Target, a single-stranded DNA-binding protein from Clostridium (possibly one domain of it): MNKVYLIGRVTRDLELQHYGTSKRSYIQFTLAVNEYNSATKQDSTNFINVVAFDRKAEILSQYITKGHKLSIQGKIRTGSYFDKNNEKKYTVDIILDDFNFIDNKPNVI
Parent antibody Fv at the outset, VH then VL: VH: EVKLLESGPGLVAPSESLSITCTISGFSDTRFRLSWIRQPPGKGLEWLGVIHAKGNAYFNSLFKSRLSITRDNSKSQVFLEMDSLQTDDTAMYYCAKLHSLGSMDYWGQGTSVTVSS VL: EIVMTQSPKFMSTSIGDRVNITCKATQNIDKYITWYQQKPGQSPQALIFLISQRFTGVPARFTGSGSGTDFTLTINNVKSEDLADYFCLQSVQVENTFGSGTKLEIK

Predicted structure:
Amino acid sequence: MNKVYLIGRVTRDLELQHYGTSKRSYIQFTLAVNEYNSATKQDSTNFINVVAFDRKAEILSQYITKGHKLSIQGKIRTGSYFDKNNEKKYTVDIILDDFNFIDNKPNVI
Amino acid sequence: EVKLLESGPGLVAPSESLSITCTISGFSDTRFRLSWIRQPPGKGLEWLGVIHAKGNAYFNSLFKSRLSITRDNSKSQVFLEMDSLQTDDTAMYYCAKLHSLGSMDYWGQGTSVTVSS
Amino acid sequence: EIVMTQSPKFMSTSIGDRVNITCKATQNIDKYITWYQQKPGQSPQALIFLISQRFTGVPARFTGSGSGTDFTLTINNVKSEDLADYFCLQSVQVENTFGSGTKLEIK
């Protein structure tokens, strides 16, 4: 079983992207997930990369902006690549299966 | 107070191009998204396209080959261009600002465009 | 492409009546529907988004319901100012589609 549940805030405005000959829709974003450490009495933030495809990507691009609080469920995807120095780097992404709005209306800036 | 105002040519000859400017005032956040909608006389609403904050635009596939949407954030303006107009392109043309939840919450008053010989 | 079909196309009603306007999608659009009102000579105004959530300032007599492919806008206790055209909009796709429209007239 590979399942993740997160609640956090979107860190940047979302931009719909396309790839492949079929122009499949996708969107990449980072979710800021806060947690409180009772031992240090300090908050910490985890920045979790999320990828959504197809209809979920199109919906998110239209309904979510920076600062919006979102709950997601998905699965972990790992990967690797070689950087400009030919060093292997590892990546972790959440592949989005579903989401819910936590905020009904974002604040006007 | 947020206001949107369309400015267009009024009358256009067939086969010529249309250019409409939407000017946004009373809104300090330049990250707005904006849609274009038209309404032929006595007919319903027809969604034409949208431009996102960073300039990516998406179009109604029926008009995609004839449409261009661009923006100039320094002037708070968004531009609709449509090529090869025909008489059935006669309509009221609206711009509308998208709410962060994807609905169009502020609309301009519209500008009438007539395509006639 | 997702087609949104509204019914009825025309409706004549009396003040105080209850009116239902329906919108049917050719594909499942989940909850990504918005209802718009256009009074004579005016630009459209948003009423309800995400099936049932009213925009600020929209009277409580406007309610929305439905799911999937079938959606309803209900106007309770119709008032003379409700004379308008009504449109639904799907936004499940970035290429949005308006419904065919419903003209509401008051007797």

Numbering runs sequentially along each chain as shown, so it won't match Kabat or IMGT. H: and L: mark the antibody's heavy and light chains; any residue called "target" belongs to the DNA-binding protein. Both the structures and the binding effects here are computed, not measured.

The antibody sits over a target helix running from Arg55 to Tyr63, a neighboring loop around Asp13 to Leu16, and a strand carrying Phe101. The heavy chain covers the loop: H:Arg31 forms a salt bridge with target Asp13, H:Asn56 hydrogen-bonds to Glu15, and H:Tyr58 lies on Leu16. H:Gly102 pairs backbone to backbone with target Gln62. The light chain covers the helix, with L:Tyr32 and L:Leu50 against target Tyr63 and Phe101, and L:Val94 against Leu16, Glu58 and Gln62.

Substitutions are tested in groups, so a result belongs to the group unless something separates its members.

## Variant 1: CDR-H2 and CDR-L1

H:K54L + H:Y58R + L:N28D likely disfavors complex formation. In the parent sequence, H:Lys54 sits near target Arg12, a like charge. H:Tyr58 covers Leu16 and hydrogen-bonds to its backbone, while L:Asn28 uses its own backbone to reach Arg55. The model gives no reliable placement for the replacements. One plausible factor is that Arg58 puts a charge beside greasy Leu16. The parent sequence is unchanged.

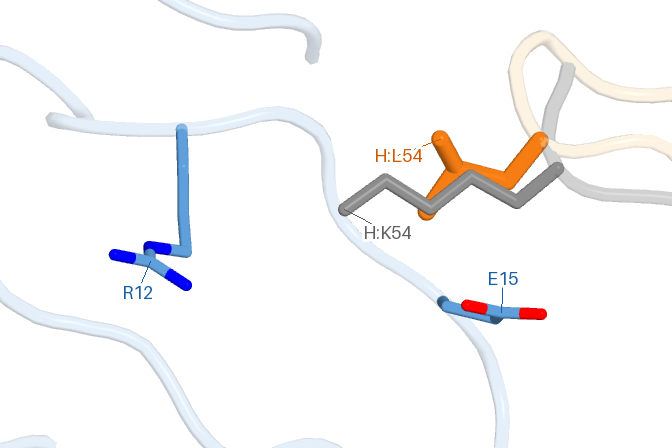
Close-up of H:K54L, old side chain gray and new one orange, with target Arg12 and Glu15 in blue. Dashes in these pictures mark polar contacts in a single prediction; only those that persist from model to model count as bonds in the text.

## Variant 2: CDR-H2 and CDR-L3

Following H:K54R + H:Y58W + L:V94I, the complex with the target is predicted to be far more stable. H:Arg54 now lies against target Glu15 and hydrogen-bonds to it through its backbone. H:Trp58 stays on Leu16 but gives up Tyr's hydrogen bond there, and L:Ile94 keeps Val's contacts with Leu16, Glu58 and Gln62. A few contacts elsewhere disappear, including H:Leu101 on His68. The opposite charges of Arg54 and Glu15 probably help, though the group can't be split. All three substitutions enter the parent sequence.

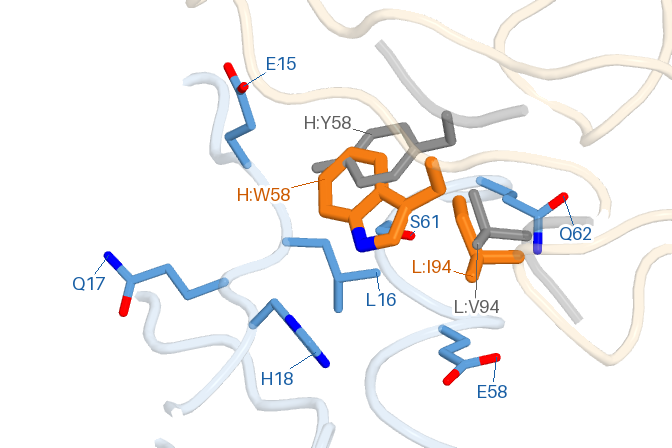
Close-up of H:Y58W and L:V94I with target Glu15, Leu16, Gln17, His18, Glu58, Ser61 and Gln62.

## Variant 3: CDR-H2, CDR-H3 and CDR-L3

Relative to the parent sequence, H:A57T + H:L101M + L:Q93D makes the predicted interaction with the target much weaker. The antibody also docks differently. H:Leu101 had rested on target Tyr63 and Pro106; Met101 touches Tyr63, Phe99 and Phe101 instead. L:Gln93 had bonded to Gln62 through its backbone, whereas Asp93 forms a salt bridge with Arg55. Position H:57 has no steady contact either way. These new contacts look reasonable individually, so they don't explain the drop. Nothing is carried forward.

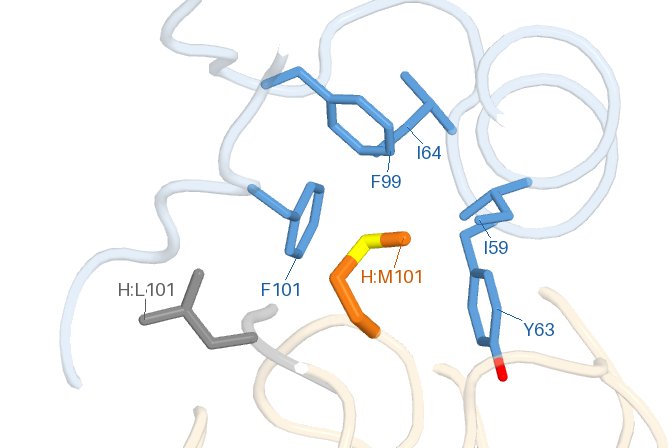
Close-up of H:L101M, the old binder laid onto the new pose, with target Ile59, Tyr63, Ile64, Phe99 and Phe101.

## Variant 4: CDR-H2 and CDR-H3

Here H:A53P + H:L101M sharply lowers predicted binding. H:Ala53 only grazes target Glu15 in the parent sequence, while H:Leu101 sits on Tyr63 and Pro106. The modelled position of the variant is too uncertain to read new contacts from, and the old ones don't reveal which substitution hurts. Met101 has now appeared in two losing groups, but never alone. The parent sequence stands.

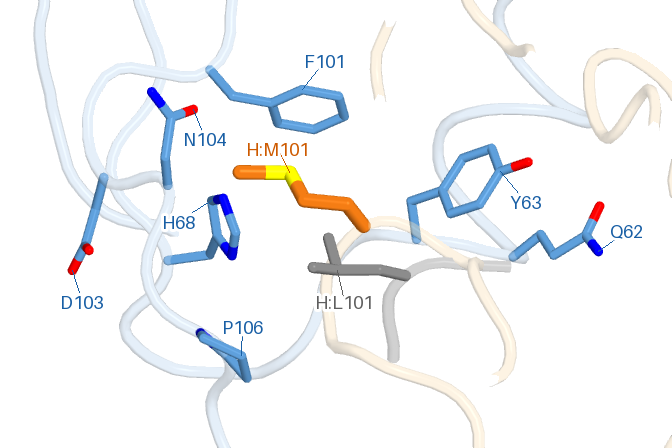
Close-up of H:L101M with target Gln62, Tyr63, His68, Phe101, Asp103, Asn104 and Pro106.

## Variant 5: all three heavy-chain CDRs

H:R31Q + H:G55D + H:G102T likely disfavors complex formation, and strongly. H:Arg31 holds a salt bridge with target Asp13, H:Gly102 shares a backbone pairing with Gln62, and H:Gly55 has no steady contact. No dependable arrangement emerges for the variant. Gln31 is neutral, so losing the charge opposite Asp13 is a likely contributor. All three substitutions are dropped.

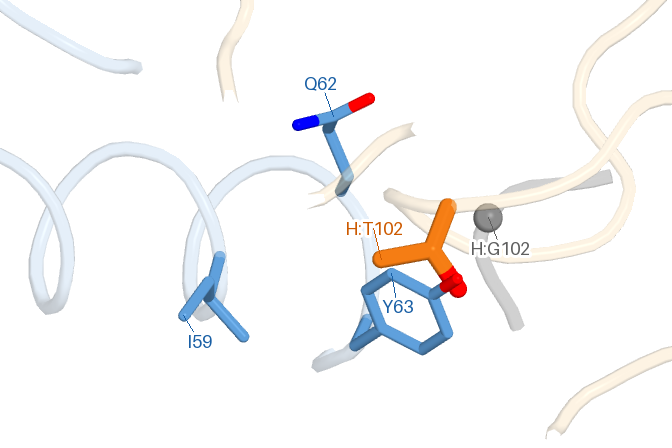
Close-up of H:G102T, the variant laid onto the earlier design's pose, with target Ile59, Gln62 and Tyr63.

## Variant 6: CDR-L1 and CDR-L3

Following L:Y32W + L:S91F + L:Q93D, the complex with the target is predicted to be far less stable. L:Tyr32 lies on target Ile59 and Tyr63. L:Ser91 bonds to Gln62 through its backbone and to Tyr63 through its side chain, and L:Gln93 also uses its backbone to hold Gln62. The variant's own contacts can't be trusted. Phe91 cannot replace Ser's side-chain hydrogen bond, which may be part of the loss. The parent sequence keeps its original residues.

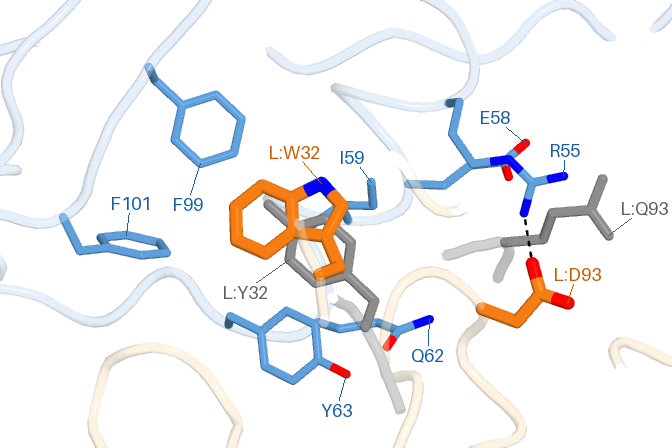
Close-up of L:Y32W and L:Q93D with target Arg55, Glu58, Ile59, Gln62, Tyr63, Phe99 and Phe101.

## Variant 7: CDR-H3, CDR-L1 and CDR-L2

Relative to the parent sequence, H:L101P + L:N28Q + L:L50Y makes the predicted interaction much weaker. H:Leu101 covers target Tyr63 and Pro106, L:Leu50 also meets Tyr63, and L:Asn28 makes a backbone hydrogen bond to Arg55. The replacements have no clear modelled positions. Pro is smaller than Leu and may cover less of the greasy surface at 101. None of the three is kept.

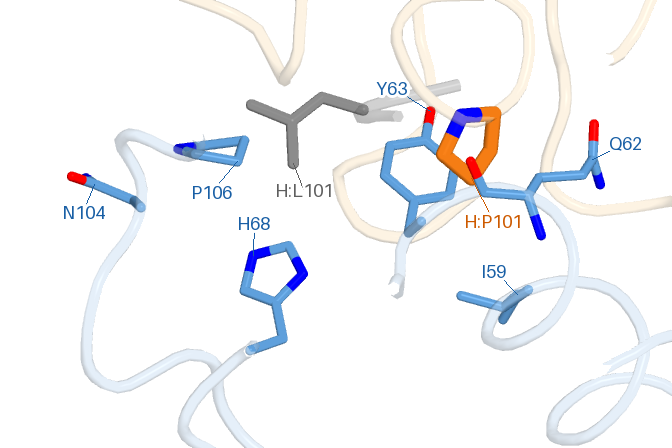
Close-up of H:L101P, the variant laid onto the earlier design's pose, with target Ile59, Gln62, Tyr63, His68, Asn104 and Pro106.

## Variant 8: CDR-H3 and CDR-L3

Here H:Y106F + L:V92I + L:I94Y greatly lowers predicted binding. L:Ile94 nestles among target Leu16, Glu58 and Gln62, L:Val92 touches Arg55 and Ile59, and H:Tyr106 makes only slight contact with Ile109. The model cannot place the new side chains with confidence. Tyr94 is much bulkier than Ile and may crowd that spot. L:Ile94 and its neighbors stay in the parent sequence.

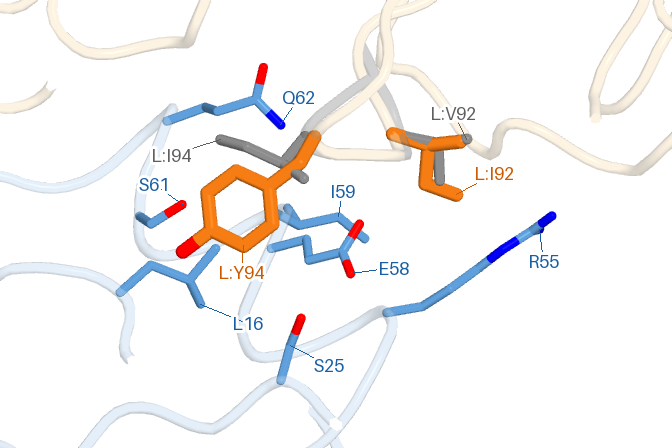
Close-up of L:V92I and L:I94Y, the variant laid onto the earlier design's pose, with target Leu16, Ser25, Arg55, Glu58, Ile59, Ser61 and Gln62.

## Variant 9: CDR-H2 and CDR-H3

H:H52F + H:H99A + H:L101M likely favors complex formation. H:His52 had only light contact with target Glu15, Leu16 and Ser61; Phe52 sits firmly against all three. H:Met101 keeps Tyr63 and Pro106, adds His68, Phe101 and Asn104, and pairs with Tyr63 backbone to backbone. H:Ala99 makes as little contact as His did. Phe's larger nonpolar surface plausibly suits Leu16. Met101, seen earlier in losing groups, evidently depends on its company. All three join the parent sequence.

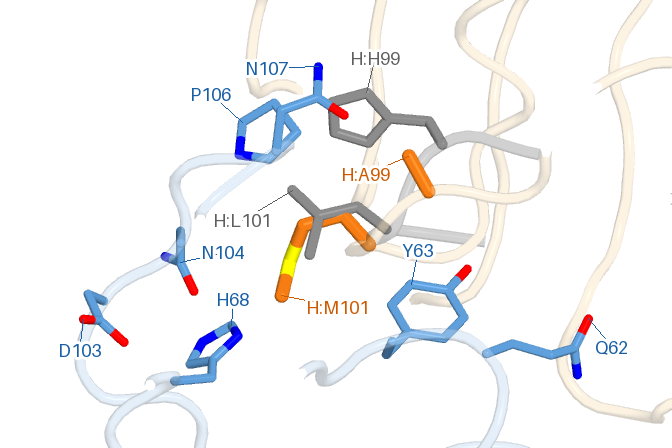
Close-up of H:H99A and H:L101M with target Gln62, Tyr63, His68, Asp103, Asn104, Pro106 and Asn107.

## Variant 10: CDR-H2, CDR-H3 and CDR-L2

Following H:W58F + H:G102D + L:F55T, the complex with the target is predicted to be far less stable. H:Trp58 spans target Leu16, Gln17, His18 and Ser25 and hydrogen-bonds to Leu16's backbone. H:Gly102 pairs with Gln62, and L:Phe55 lies on Pro106. The variant has no well-defined docking. Thr55 offers less nonpolar surface to Pro106, a possible part of the loss. The parent sequence keeps Trp58, Gly102 and Phe55.

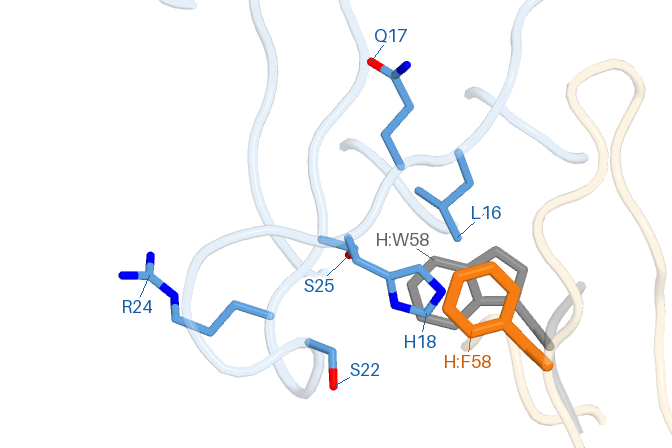
Close-up of H:W58F, the variant laid onto the earlier design's pose, with target Leu16, Gln17, His18, Ser22, Arg24 and Ser25.

## Variant 11: all three heavy-chain CDRs

Relative to the parent sequence, H:R33E + H:F52L + H:A99E makes the predicted interaction much weaker. The antibody moves to a different pose. H:Arg33 had bonded to the backbone of target Ser61, but Glu33 ends up at Tyr19 and Tyr26. Leu52 leaves Glu15, Leu16 and Ser61 for Tyr19 and Phe53, and Glu99 finds no steady partner. Reversing the charge at 33 may help unseat the original arrangement. The group is discarded.

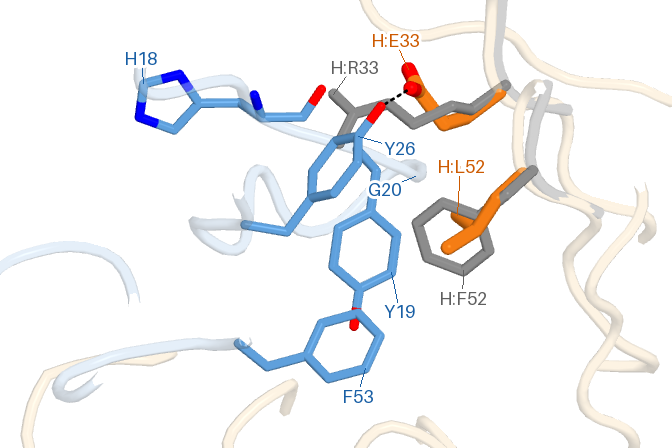
Close-up of H:R33E and H:F52L, the old binder laid onto the new pose, with target His18, Tyr19, Gly20, Tyr26 and Phe53.

## Variant 12: CDR-H2, CDR-H3 and CDR-L3

Here H:F52Y + H:M101I + L:I94K sharply lowers predicted binding. In the parent sequence, Phe52 and L:Ile94 both contact target Leu16, and Met101 reaches across Tyr63, His68, Phe101, Asn104 and Pro106. New contacts can't be assigned reliably. Lys94 would place a charge in a largely nonpolar contact with Leu16, a plausible cost. The parent sequence is unaltered.

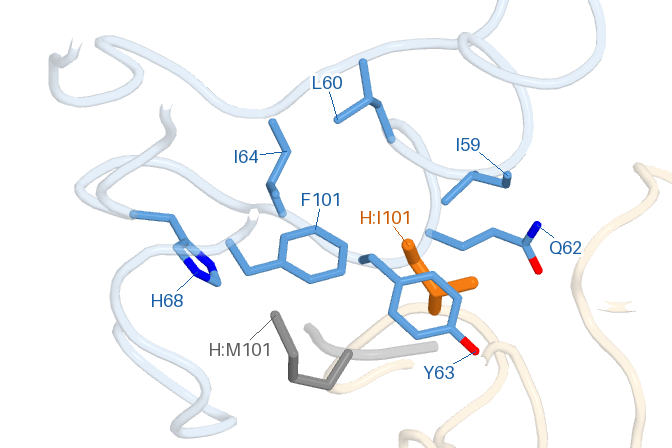
Close-up of H:M101I, the variant laid onto the earlier design's pose, with target Ile59, Leu60, Gln62, Tyr63, Ile64, His68 and Phe101.

## Variant 13: CDR-H2 and CDR-H3

H:W58T + H:G102Y likely disfavors complex formation by a wide margin. Trp58 covers the target loop at Leu16, Gln17 and His18 and also meets Ser25; Gly102 pairs with Gln62's backbone. The model is unsure where the variant sits. Tyr102 adds a large side chain where Gly has none, so crowding is a reasonable suspicion. Neither substitution is retained.

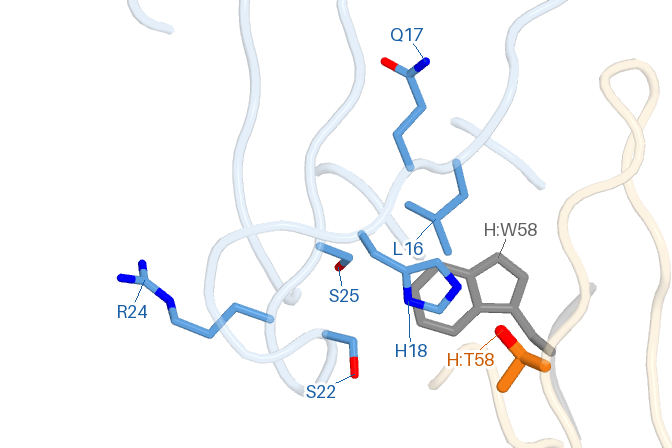
Close-up of H:W58T, the variant laid onto the earlier design's pose, with target Leu16, Gln17, His18, Ser22, Arg24 and Ser25.

## Variant 14: CDR-H2 and CDR-H3

Following H:F52L + H:S100F, the complex with the target is predicted to be far less stable. Phe52 contacts target Glu15, Leu16 and Ser61. H:Ser100 touches Thr65 and its side chain hydrogen-bonds to the backbone of Asn107. There is no firm model of what replaces these contacts. Phe100 cannot make Ser's hydrogen bond, which may matter. Phe52 and Ser100 remain in the parent sequence.

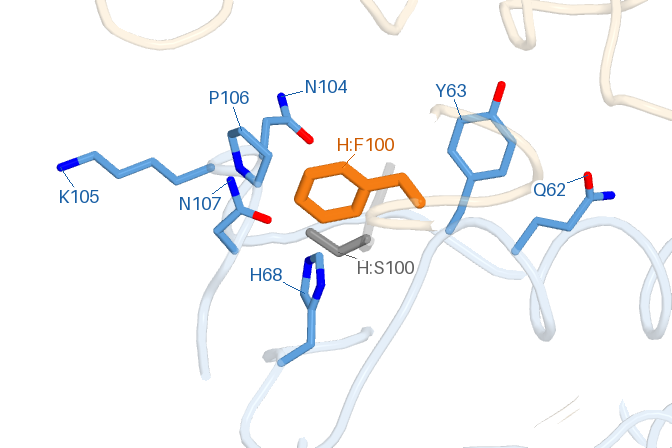
Close-up of H:S100F, the variant laid onto the earlier design's pose, with target Gln62, Tyr63, His68, Asn104, Lys105, Pro106 and Asn107.

## Variant 15: CDR-H3 and CDR-L3

Relative to the parent sequence, H:S103I + L:Q93D makes the predicted interaction with the target stronger. H:Ser103 had no steady contact; Ile103 rests on target Pro106. L:Asp93 keeps the backbone bond to Gln62 and adds a salt bridge with Arg55, despite sitting near like-charged Glu58. H:Arg31 regains Asp13, and H:Phe27 meets Ile109. The Asp93–Arg55 charge pairing is a likely contributor, although Asp93 also appeared in two losing groups. Both substitutions are carried forward.

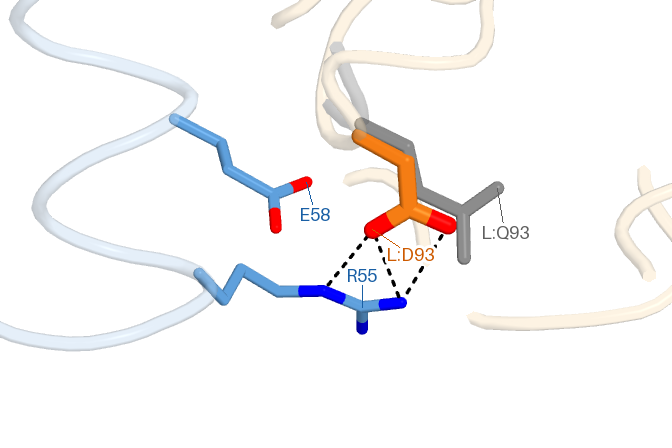
Close-up of L:Q93D with target Arg55 and Glu58.

## Variant 16: CDR-H1 and CDR-H2

Here H:F27L + H:R33K + H:W58V keeps predicted binding about steady. Leu27 loses Phe's contact with target Ile109, Lys33 retains the hydrogen bond to Ser61's backbone, and Val58 only skims Leu16 and His18. H:Asn56 shifts its side-chain bond from Glu15 to Leu16's backbone. Lys preserves Arg's positive charge, which may explain why 33 tolerates it. With no gain, the parent sequence stays put.

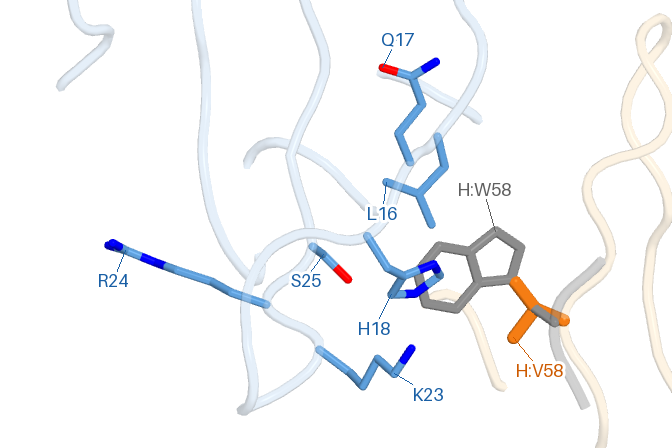
Close-up of H:W58V with target Leu16, Gln17, His18, Lys23, Arg24 and Ser25.

## Variant 17: CDR-H3 and CDR-L2

H:I103M + L:L50W likely disfavors complex formation, again strongly. Met103 makes weaker contact with target Pro106 than Ile103 does. L:Trp50 keeps Tyr63 and Phe101 and even adds Asn104, but H:Ser100 loses its bond to Asn107's backbone. These modest changes don't account for such a large drop. Ile103 and Leu50 stay.

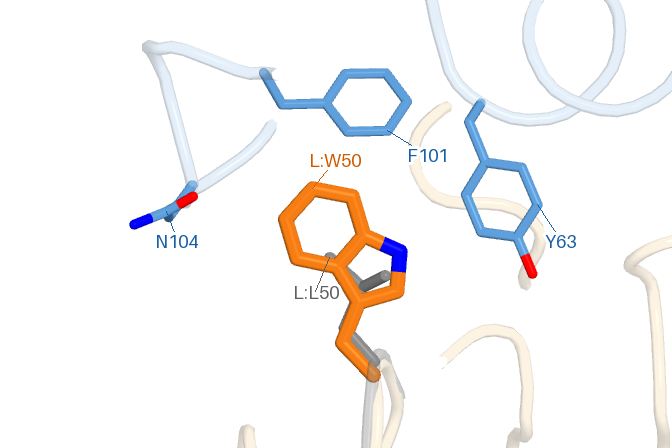
Close-up of L:L50W with target Tyr63, Phe101 and Asn104.

## Variant 18: CDR-H2 and CDR-H3

Following H:W58F + H:M101Y, the complex with the target is predicted to be less stable. Phe58 holds Leu16 and His18 but loses Gln17 and Ser25. Tyr101 keeps its pairing with Tyr63, gains His68 and Lys105, and hydrogen-bonds to Asp103's backbone, while Asn104 drops away. The contacts are mixed and give no clear reason for the decline. The parent sequence keeps Trp58 and Met101.

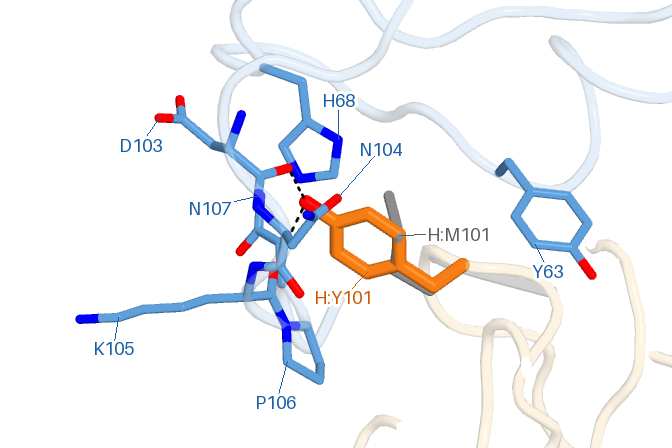
Close-up of H:M101Y with target Tyr63, His68, Asp103, Asn104, Lys105, Pro106 and Asn107.

## Where the sequence ends up

The overall best is the parent sequence from variant 15, carrying H:H52F, H:K54R, H:Y58W, H:H99A, H:L101M, H:S103I, L:Q93D and L:V94I. It is predicted to bind far better than the starting antibody.

Best sequence, VH then VL: VH: EVKLLESGPGLVAPSESLSITCTISGFSDTRFRLSWIRQPPGKGLEWLGVIFARGNAWFNSLFKSRLSITRDNSKSQVFLEMDSLQTDDTAMYYCAKLASMGIMDYWGQGTSVTVSS VL: EIVMTQSPKFMSTSIGDRVNITCKATQNIDKYITWYQQKPGQSPQALIFLISQRFTGVPARFTGSGSGTDFTLTINNVKSEDLADYFCLQSVDIENTFGSGTKLEIK

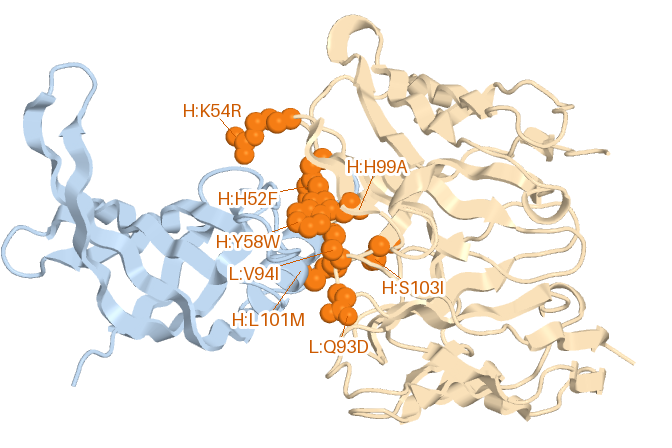
The whole final complex, target pale blue and binder pale orange, with side chains that differ from the start as orange spheres.

## What this target wants from a binder

At the Asp13–His18 loop, the predictions favor positive charge facing the acids: H:Arg31 for Asp13 and H:Arg54 for Glu15. They also favor Phe at H:52, since groups containing Leu or Tyr there do much worse. Trp58 fits the best design, but Val is tolerated in one group, so it isn't strictly required.

Along the helix, L:Asp93 can pair with Arg55, while L:94 favors a compact nonpolar side chain; groups with Tyr or Lys there fail. Keep L:Ser91, which bonds to Gln62 and Tyr63. At H:33, Lys is tolerated, whereas Glu appears in a losing group.

Near Tyr63 and Pro106, the best design uses H:Met101, H:Ile103 and L:Leu50. Keep H:Gly102 small: Thr, Asp and Tyr each appear in a group that fails badly. Larger aromatics at L:50 fare no better. Most of these warnings come from grouped substitutions, so treat them as strong hints rather than isolated effects, and test single changes before ruling a residue out.